User: The target is a bacterial dihydrolipoyl dehydrogenase: MDYRLLMSVVFSDPQAAVVGLTEQEAKARNIPVIAAGYPFNDHESMIMDVRDGFVKLLADPRTGEILGGCCVGPHGGELIHEVTVAMAKRMTVAEFAATPHYHPTLAEIWTYPAEELAERVAG

The starting minibinder is: HLTREQLERIADAHAAAAAEMAERGIRPRPPGDDADDEDDEEYADIYDRYYRAYGMDPDEYSFYIDYDPYNNVASVYPYRRRRYRRRQ

Predicted starting complex, target first:
């Protein structure tokens, strides 16, 4: 079974959805990663009631390949799917960030950590 | 069919998410409906990881764990146990 793409969701309030590698697992296995997160509604006021959540992406520091993701928030189980699709194609954070995200949506939040990590890979 | 190792890795991933929730002051809660269900004793240690990660008292809360082998996804549903009414 290919656990690289295994998604799992705790259907709490807020939901917590995870795919792939976590920072804790990477540290335990000595896998080099870079990670970035972004809280919901840091610059957005149009999604009422989304105040207590965040997204996180993990990527390979040399290639930028997305290795994992986490979404805590409303519809977290829905939002995690685009990360899983990107990982299925072994997309980099730069490619993911360059892919159009409609504004305004909850899904556009992924562009912020993706852009941050893409800058860090370029070094 | 998830193996025991895979169930452990999923639980650990959500413990990591729960730790980050705690750092941000986010307290996850069951979505509202009570249920009467029994933990699967074969996987009691897996349930315990969720209780510990989410800070939930196993006397008051539990988790229903469902695996969809067709889609290769795991779903975990926290719920509050329905209070057992004692005859007085």
């Amino acid at each position: 079974m290919d656990y690289r793409l295994l998604m799992s969701v705790v259907f709490s309030d807020p939901q917590a959805a995870v795919v792939g590698l976590t920072e804790q697992e990477a540290k335990a296995r000595n896998i080099p990663v870079i990670a970035a997160g972004y809280p919901f509604n840091d610059h957005e006021s149009m999604i009422m009631d989304v105040r207590d959540g965040f997204v996180k992406l993990l990527a390979d520091p040399r290639t930028g390949e997305i290795l994992g993701g986490c979404c805590v928030g409303p519809h977290g189980g829905e939002l995690i799917h685009e990360v899983t699709v990107a990982m299925a194609k072994r997309m980099t954070v730069a490619e993911f960030a360059a892919t159009p995200h409609y504004h305004p949506t909850l899904a556009e939040i992924w562009t912020y950590p993706a852009e941050e990590l893409a800058e860090r890979v370029a070094g | 069919h998830l193996t025991r190792e895979q169930l452990e890795r999923i639980a650990d991933a959500h413990a990591a998410a729960a730790a980050e929730m705690a750092e941000r002051g986010i307290r996850p809660r069951p979505p509202g409906d009570d249920a009467d269900d029994e933990d699967d004793e074969e996987y009691a240690d897996i349930y315990d990881r969720y209780y510990r990660a989410y800070g939930m008292d196993p006397d008051e809360y539990s988790f229903y764990i469902d695996y969809d082998p067709y889609n290769n996804v795991a779903s975990v549903y926290p719920y509050r146990r329905r209070r057992y009414r004692r005859r007085q």

Where do they meet?

Expert: All structures and binding outcomes here are predictions, not measurements. The binder's second strand pairs backbone to backbone with target M7, V9 and F11. Its first helix crosses target V10, V18, F54 and V72, flanked by salt bridges to target E25 and K56, and the following loop reaches target D13 and P14.

User: What happens in the first trial, M21→L with R29→V?

Expert: M21 rests on target V72, and R29 shares a backbone hydrogen bond with target D13. The variant is a poorer predicted binder, so the starting design remains the current lead. No reliable pose emerges to show which replacement matters.

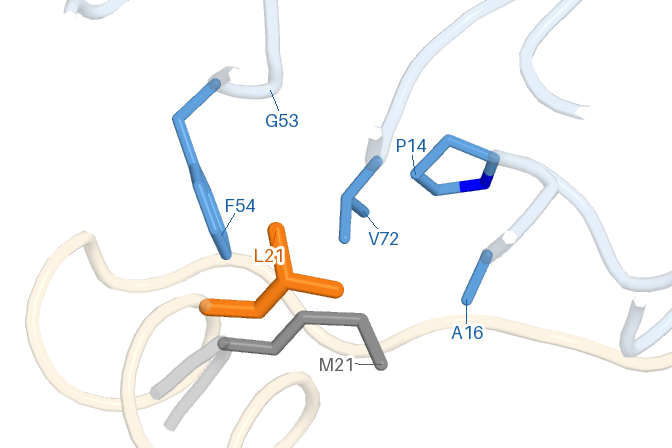
M21→L near target F54 and V72, with the old side chain gray, the new one orange and target residues blue. These views use one predicted model apiece and draw its polar contacts as dashes; the text follows the consensus of the predictions, so the two can differ.

User: And A13→I?

Expert: A13, in the first helix, only grazes target V18 and T22. This comes out ahead in the prediction and becomes the current lead. I13 settles against target V18 while nearby contacts rearrange; the larger hydrophobic side chain probably fills space alanine leaves empty.

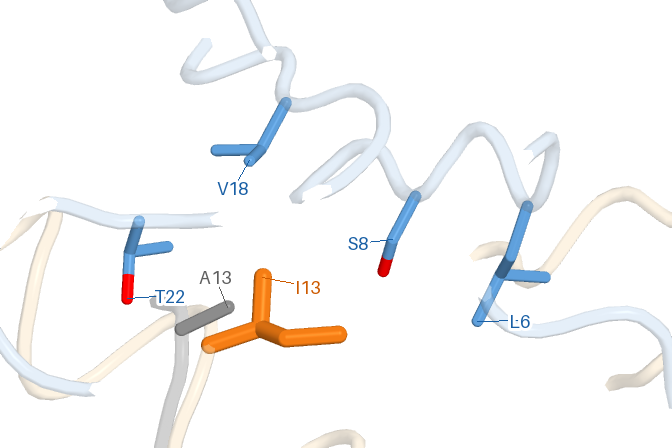
A13→I beside target V18 and T22.

User: What about V73→H?

Expert: V73, on the pairing strand, lies against target M7. The design is predicted to bind worse. Histidine still reaches that methionine, but its polar ring may suit both this neighbour and the strand less than valine does.

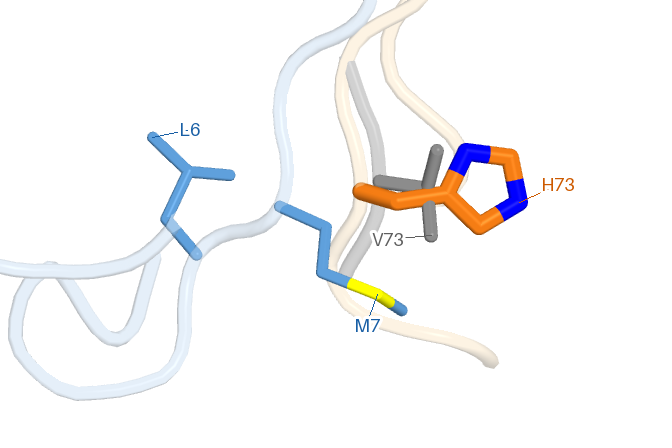
V73→H beside target L6 and M7.

User: How do H14→Q, A15→E, R24→Q and Y67→F fare together?

Expert: In the helix, H14 hydrogen-bonds to target S8 and touches V9 and V10, A15 brushes target Q24, and R24 meets target F54. Y67, on the first strand, covers target M1 and L6. The combination comes out behind in the prediction. Q14 still bonds to target S8 but loses V9, and binder V73 leaves target M7. No single replacement can be blamed.

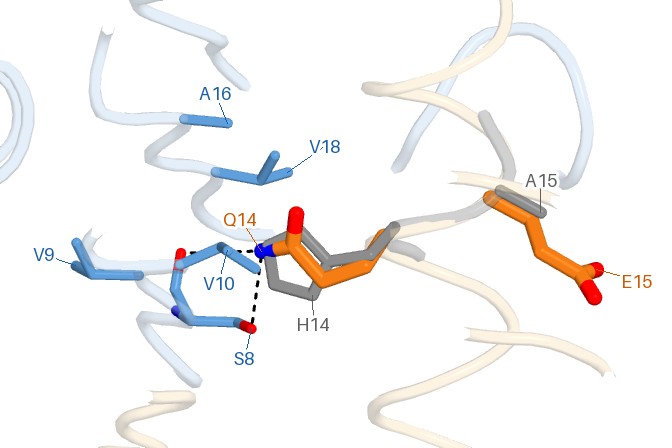
H14→Q and A15→E with target S8, V9 and V10.

User: What does A16→L do?

Expert: Binder A16 sits on the helix against target T22 and Q24. Predicted binding is far worse, with no dependable pose. Leucine may be too bulky for so close an approach.

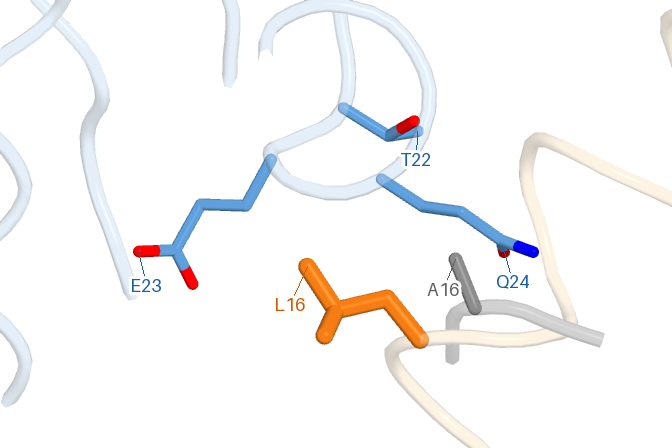
A16→L near target T22, E23 and Q24.

User: And R29→G?

Expert: Binder R29 ties the loop's backbone to target D13. Glycine gives a poorer predicted binder. That contact disappears, the pose shifts, and binder R9 loses its salt bridge to target E25. Removing the arginine side chain may loosen an anchor.

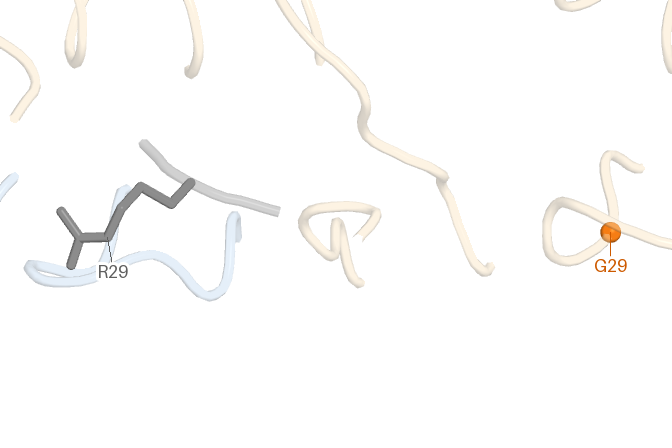
R29→G, with the old binder overlaid on the new pose.

User: What about I13→Y with N72→M?

Expert: I13 touches target V18, while N72, on the pairing strand, hydrogen-bonds to the backbone of target D2, L5 and M7. The pair falls far behind in the prediction and cannot be placed confidently. Tyrosine may crowd the helix, and methionine lacks asparagine's hydrogen-bonding amide; either could be responsible.

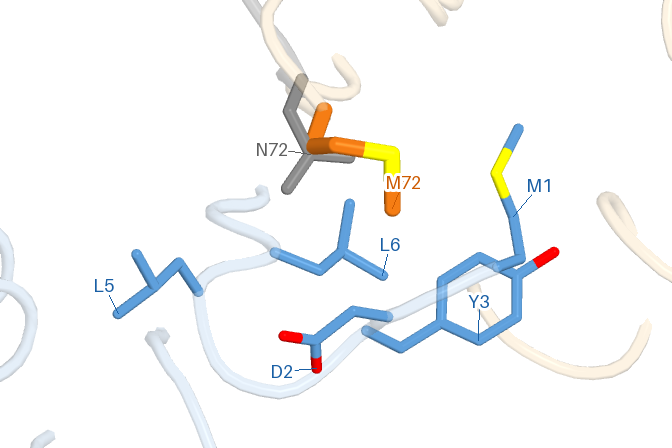
N72→M near target D2, L5 and L6.

User: How does V73→M fare?

Expert: V73 contacts target M7 in the current lead. The variant is a far poorer predicted binder, without a settled pose. Taken with the histidine trial, this suggests a preference for a compact, beta-branched side chain, a shape that favors strands.

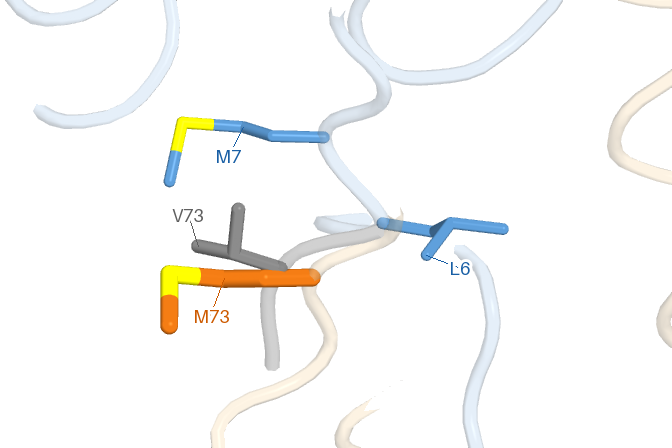
V73→M beside target L6 and M7.

User: What of I10→Q, A16→E, M21→Y and I26→H?

Expert: In the helix, I10 skims target M1 and S8, A16 meets target T22 and Q24, and M21 meets target V72. Loop residue I26 nestles among target P14, G53, F54 and V72. The prediction is about level, and the current lead stays. Q10, Y21 and H26 hold no lasting contact, and E16 only brushes target Q24. The binder shifts, bringing its R4 and E8 onto target F54 and its L7 onto target V72, which may compensate.

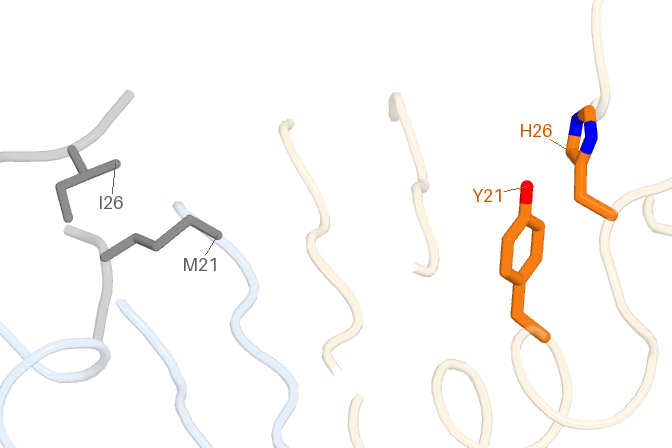
I26→H and M21→Y, with the old binder overlaid on the new pose.

User: And M56→Y?

Expert: M56 lies in a loop with no consistent target contact. Tyrosine is predicted to bind better and is carried forward. It just reaches target S12, too faint a contact to explain the gain.

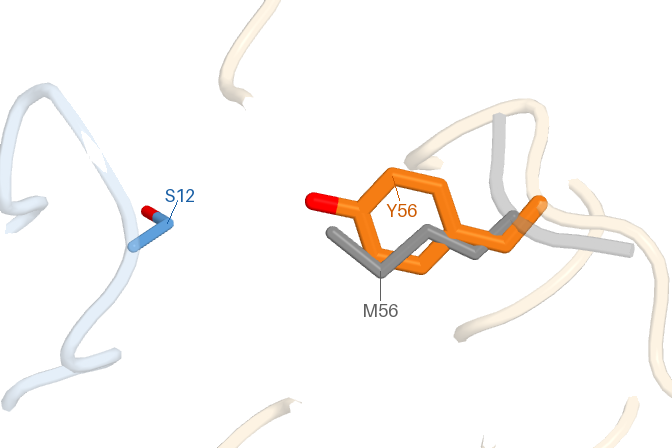
M56→Y near target S12.

User: What happens with A15→E, R24→Q, G32→E and S75→V?

Expert: A15 grazes target Q24, R24 touches target F54 near the like-charged K56, loop residue G32 has no steady partner, and S75 lies against target F11. This is a better predicted binder and becomes the current lead. Binder Q24 and V75 keep those phenylalanine contacts, while neither glutamate engages. Valine may suit the strand and aromatic ring, and glutamine may ease repulsion. Neither is isolated, and A15→E and R24→Q also appear in an earlier losing set.

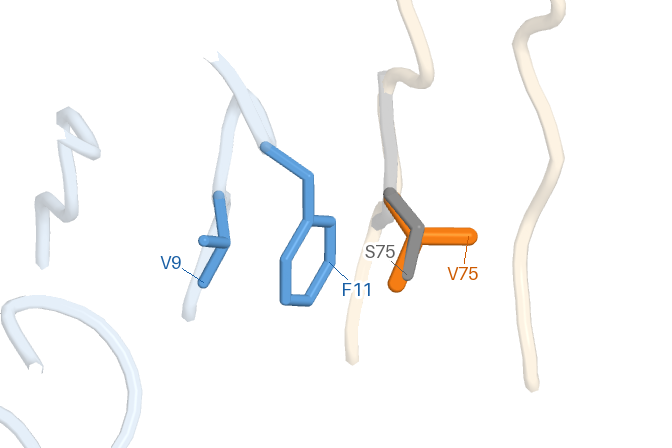
S75→V beside target V9 and F11.

User: How about M21→L, N72→G, A74→D and P78→V?

Expert: M21 touches target V72. Along the strand, N72 bonds to the target's backbone, A74 pairs with target M7 and V9 beside S8, and P78 covers target V10, F11 and S12. The set comes out far behind in the prediction, with no trustworthy pose. Glycine and aspartate are poor strand formers, so disrupted pairing is one possibility.

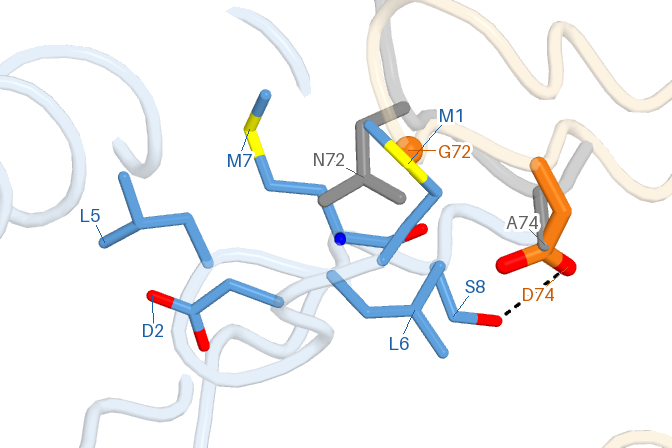
A74→D and N72→G with target L5, L6, M7 and S8.

User: And R29→V alone?

Expert: Binder R29 both leans on target D13 and bonds to its backbone. Valine is predicted to bind worse. The backbone bond survives but the packing goes, suggesting, as with glycine, that the long positive side chain helps beside this aspartate.

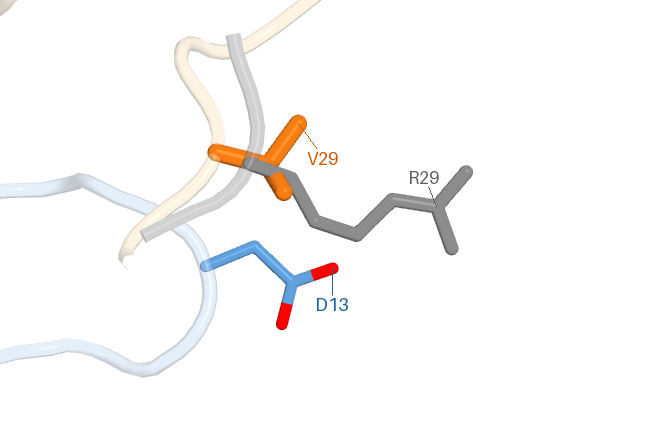
R29→V beside target D13.

User: What do H14→N and V76→I do?

Expert: H14 bonds to target S8 and touches V9 and V10; V76 pairs with target V9 and F11 while resting on V10. The pair comes out ahead in the prediction, and both are kept. N14 retains target S8 and V10, I76 preserves the strand contacts, and binder M21 gains target A16. A smaller polar residue and a larger hydrophobic one may fit better around target V10, though their contributions cannot be separated.

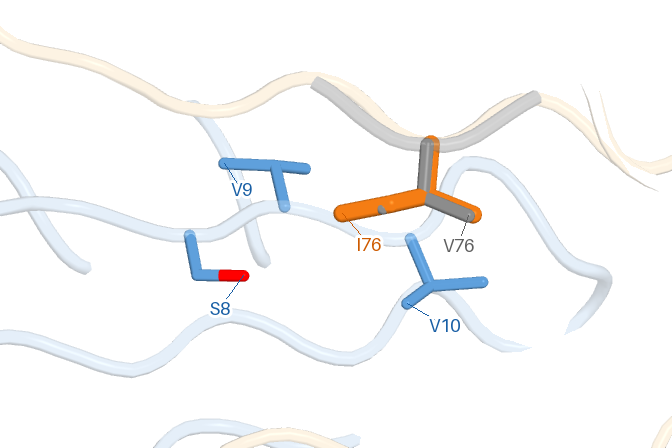
V76→I with target S8, V9 and V10.

User: What about N72→D with A74→K?

Expert: N72 bonds to the backbone of target D2, L5 and M7, and A74 to that of target M7 and V9. The result is a far poorer predicted binder whose placement is uncertain. Aspartate lacks the amide's hydrogen-bond donor, and lysine may crowd target S8.

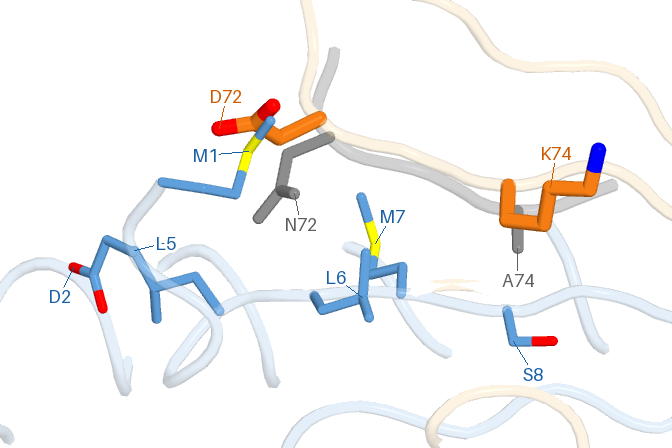
N72→D and A74→K near target D2, L5, M7 and S8.

User: And E20→K, Y54→F, A74→L and Y77→R?

Expert: E20 forms a salt bridge with target K56 and touches F54. Y54, in the second helix, meets target V10, while A74 and Y77 rest on target S8 and F11 respectively. This design is predicted to bind far worse. L74 and R77 keep their contacts, but binder K20 and F54 disengage. Reversing the charge opposite target K56 is a plausible cause, though it is not tested alone.

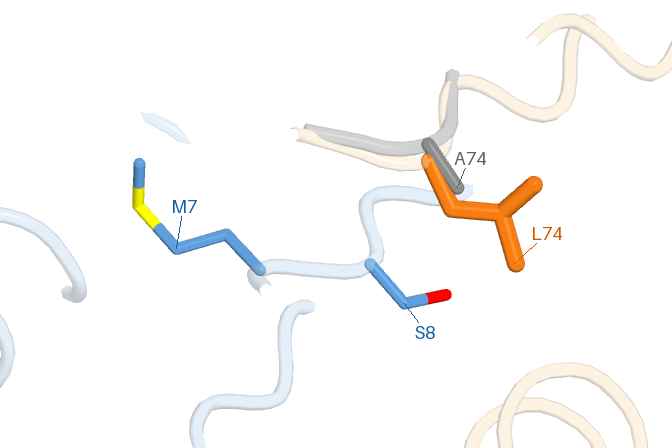
A74→L beside target M7 and S8.

User: How do R9→L and A17→V fare?

Expert: In the first helix, R9 touches target Y3 and forms a salt bridge with E25, while A17 skims target V18 and C70. The pair comes out behind in the prediction. L9 keeps target Y3 and V17 packs more fully, but the salt bridge goes, binder N14 loses target V10, and binder A16 loses target T22. Lost charge pairing or a nudged helix may outweigh the added packing.

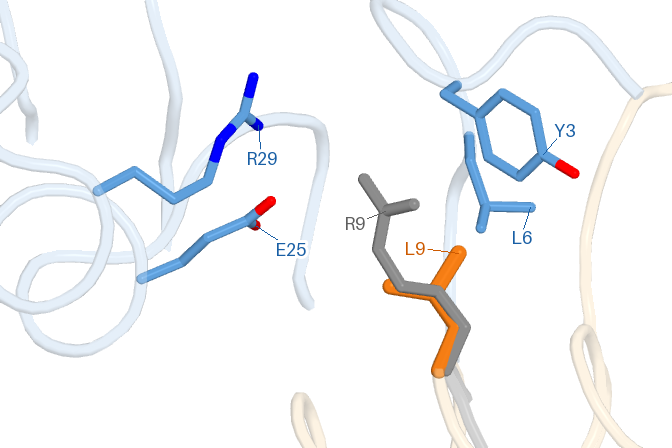
R9→L near target Y3, E25 and R29.

User: Which design is best overall?

Expert: The one carrying A13→I, H14→N, A15→E, R24→Q, G32→E, M56→Y, S75→V and V76→I is a far better predicted binder than the start, with a confidently modelled interface: HLTREQLERIADINEAAAAEMAEQGIRPRPPEDDADDEDDEEYADIYDRYYRAYGYDPDEYSFYIDYDPYNNVAVIYPYRRRRYRRRQ

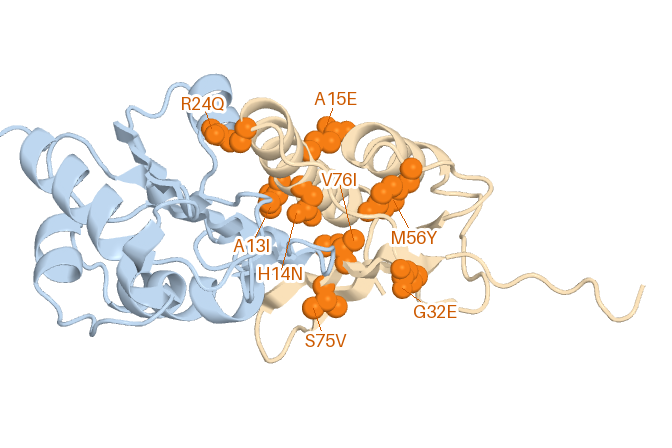
The final complex, with the target pale blue, the binder pale orange and side chains that differ from the start as orange spheres.

User: What does this target want from a binder?

Expert: The predictions favor a strand paired with target M7 through F11. On the binder, that means an amide at 72, compact valine at 73, alanine at 74, and branched hydrophobic residues at 75 and 76, though only 73 is tested alone.

In the binder's helix, they favor isoleucine at 13 against target V18, a small hydrogen-bonding residue at 14 for target S8, and alanine at 16. Binder M21 and I26 supply hydrophobic cover around target V72, while binder R9, E20 and R29 complement the charges of target E25, K56 and D13. Tyrosine at binder position 56 helps for unclear reasons.

They disfavor leucine at binder position 16, histidine or methionine at 73, and short side chains at 29. Combinations that replace binder N72, enlarge A74 or break the helix's salt bridges also fare worse.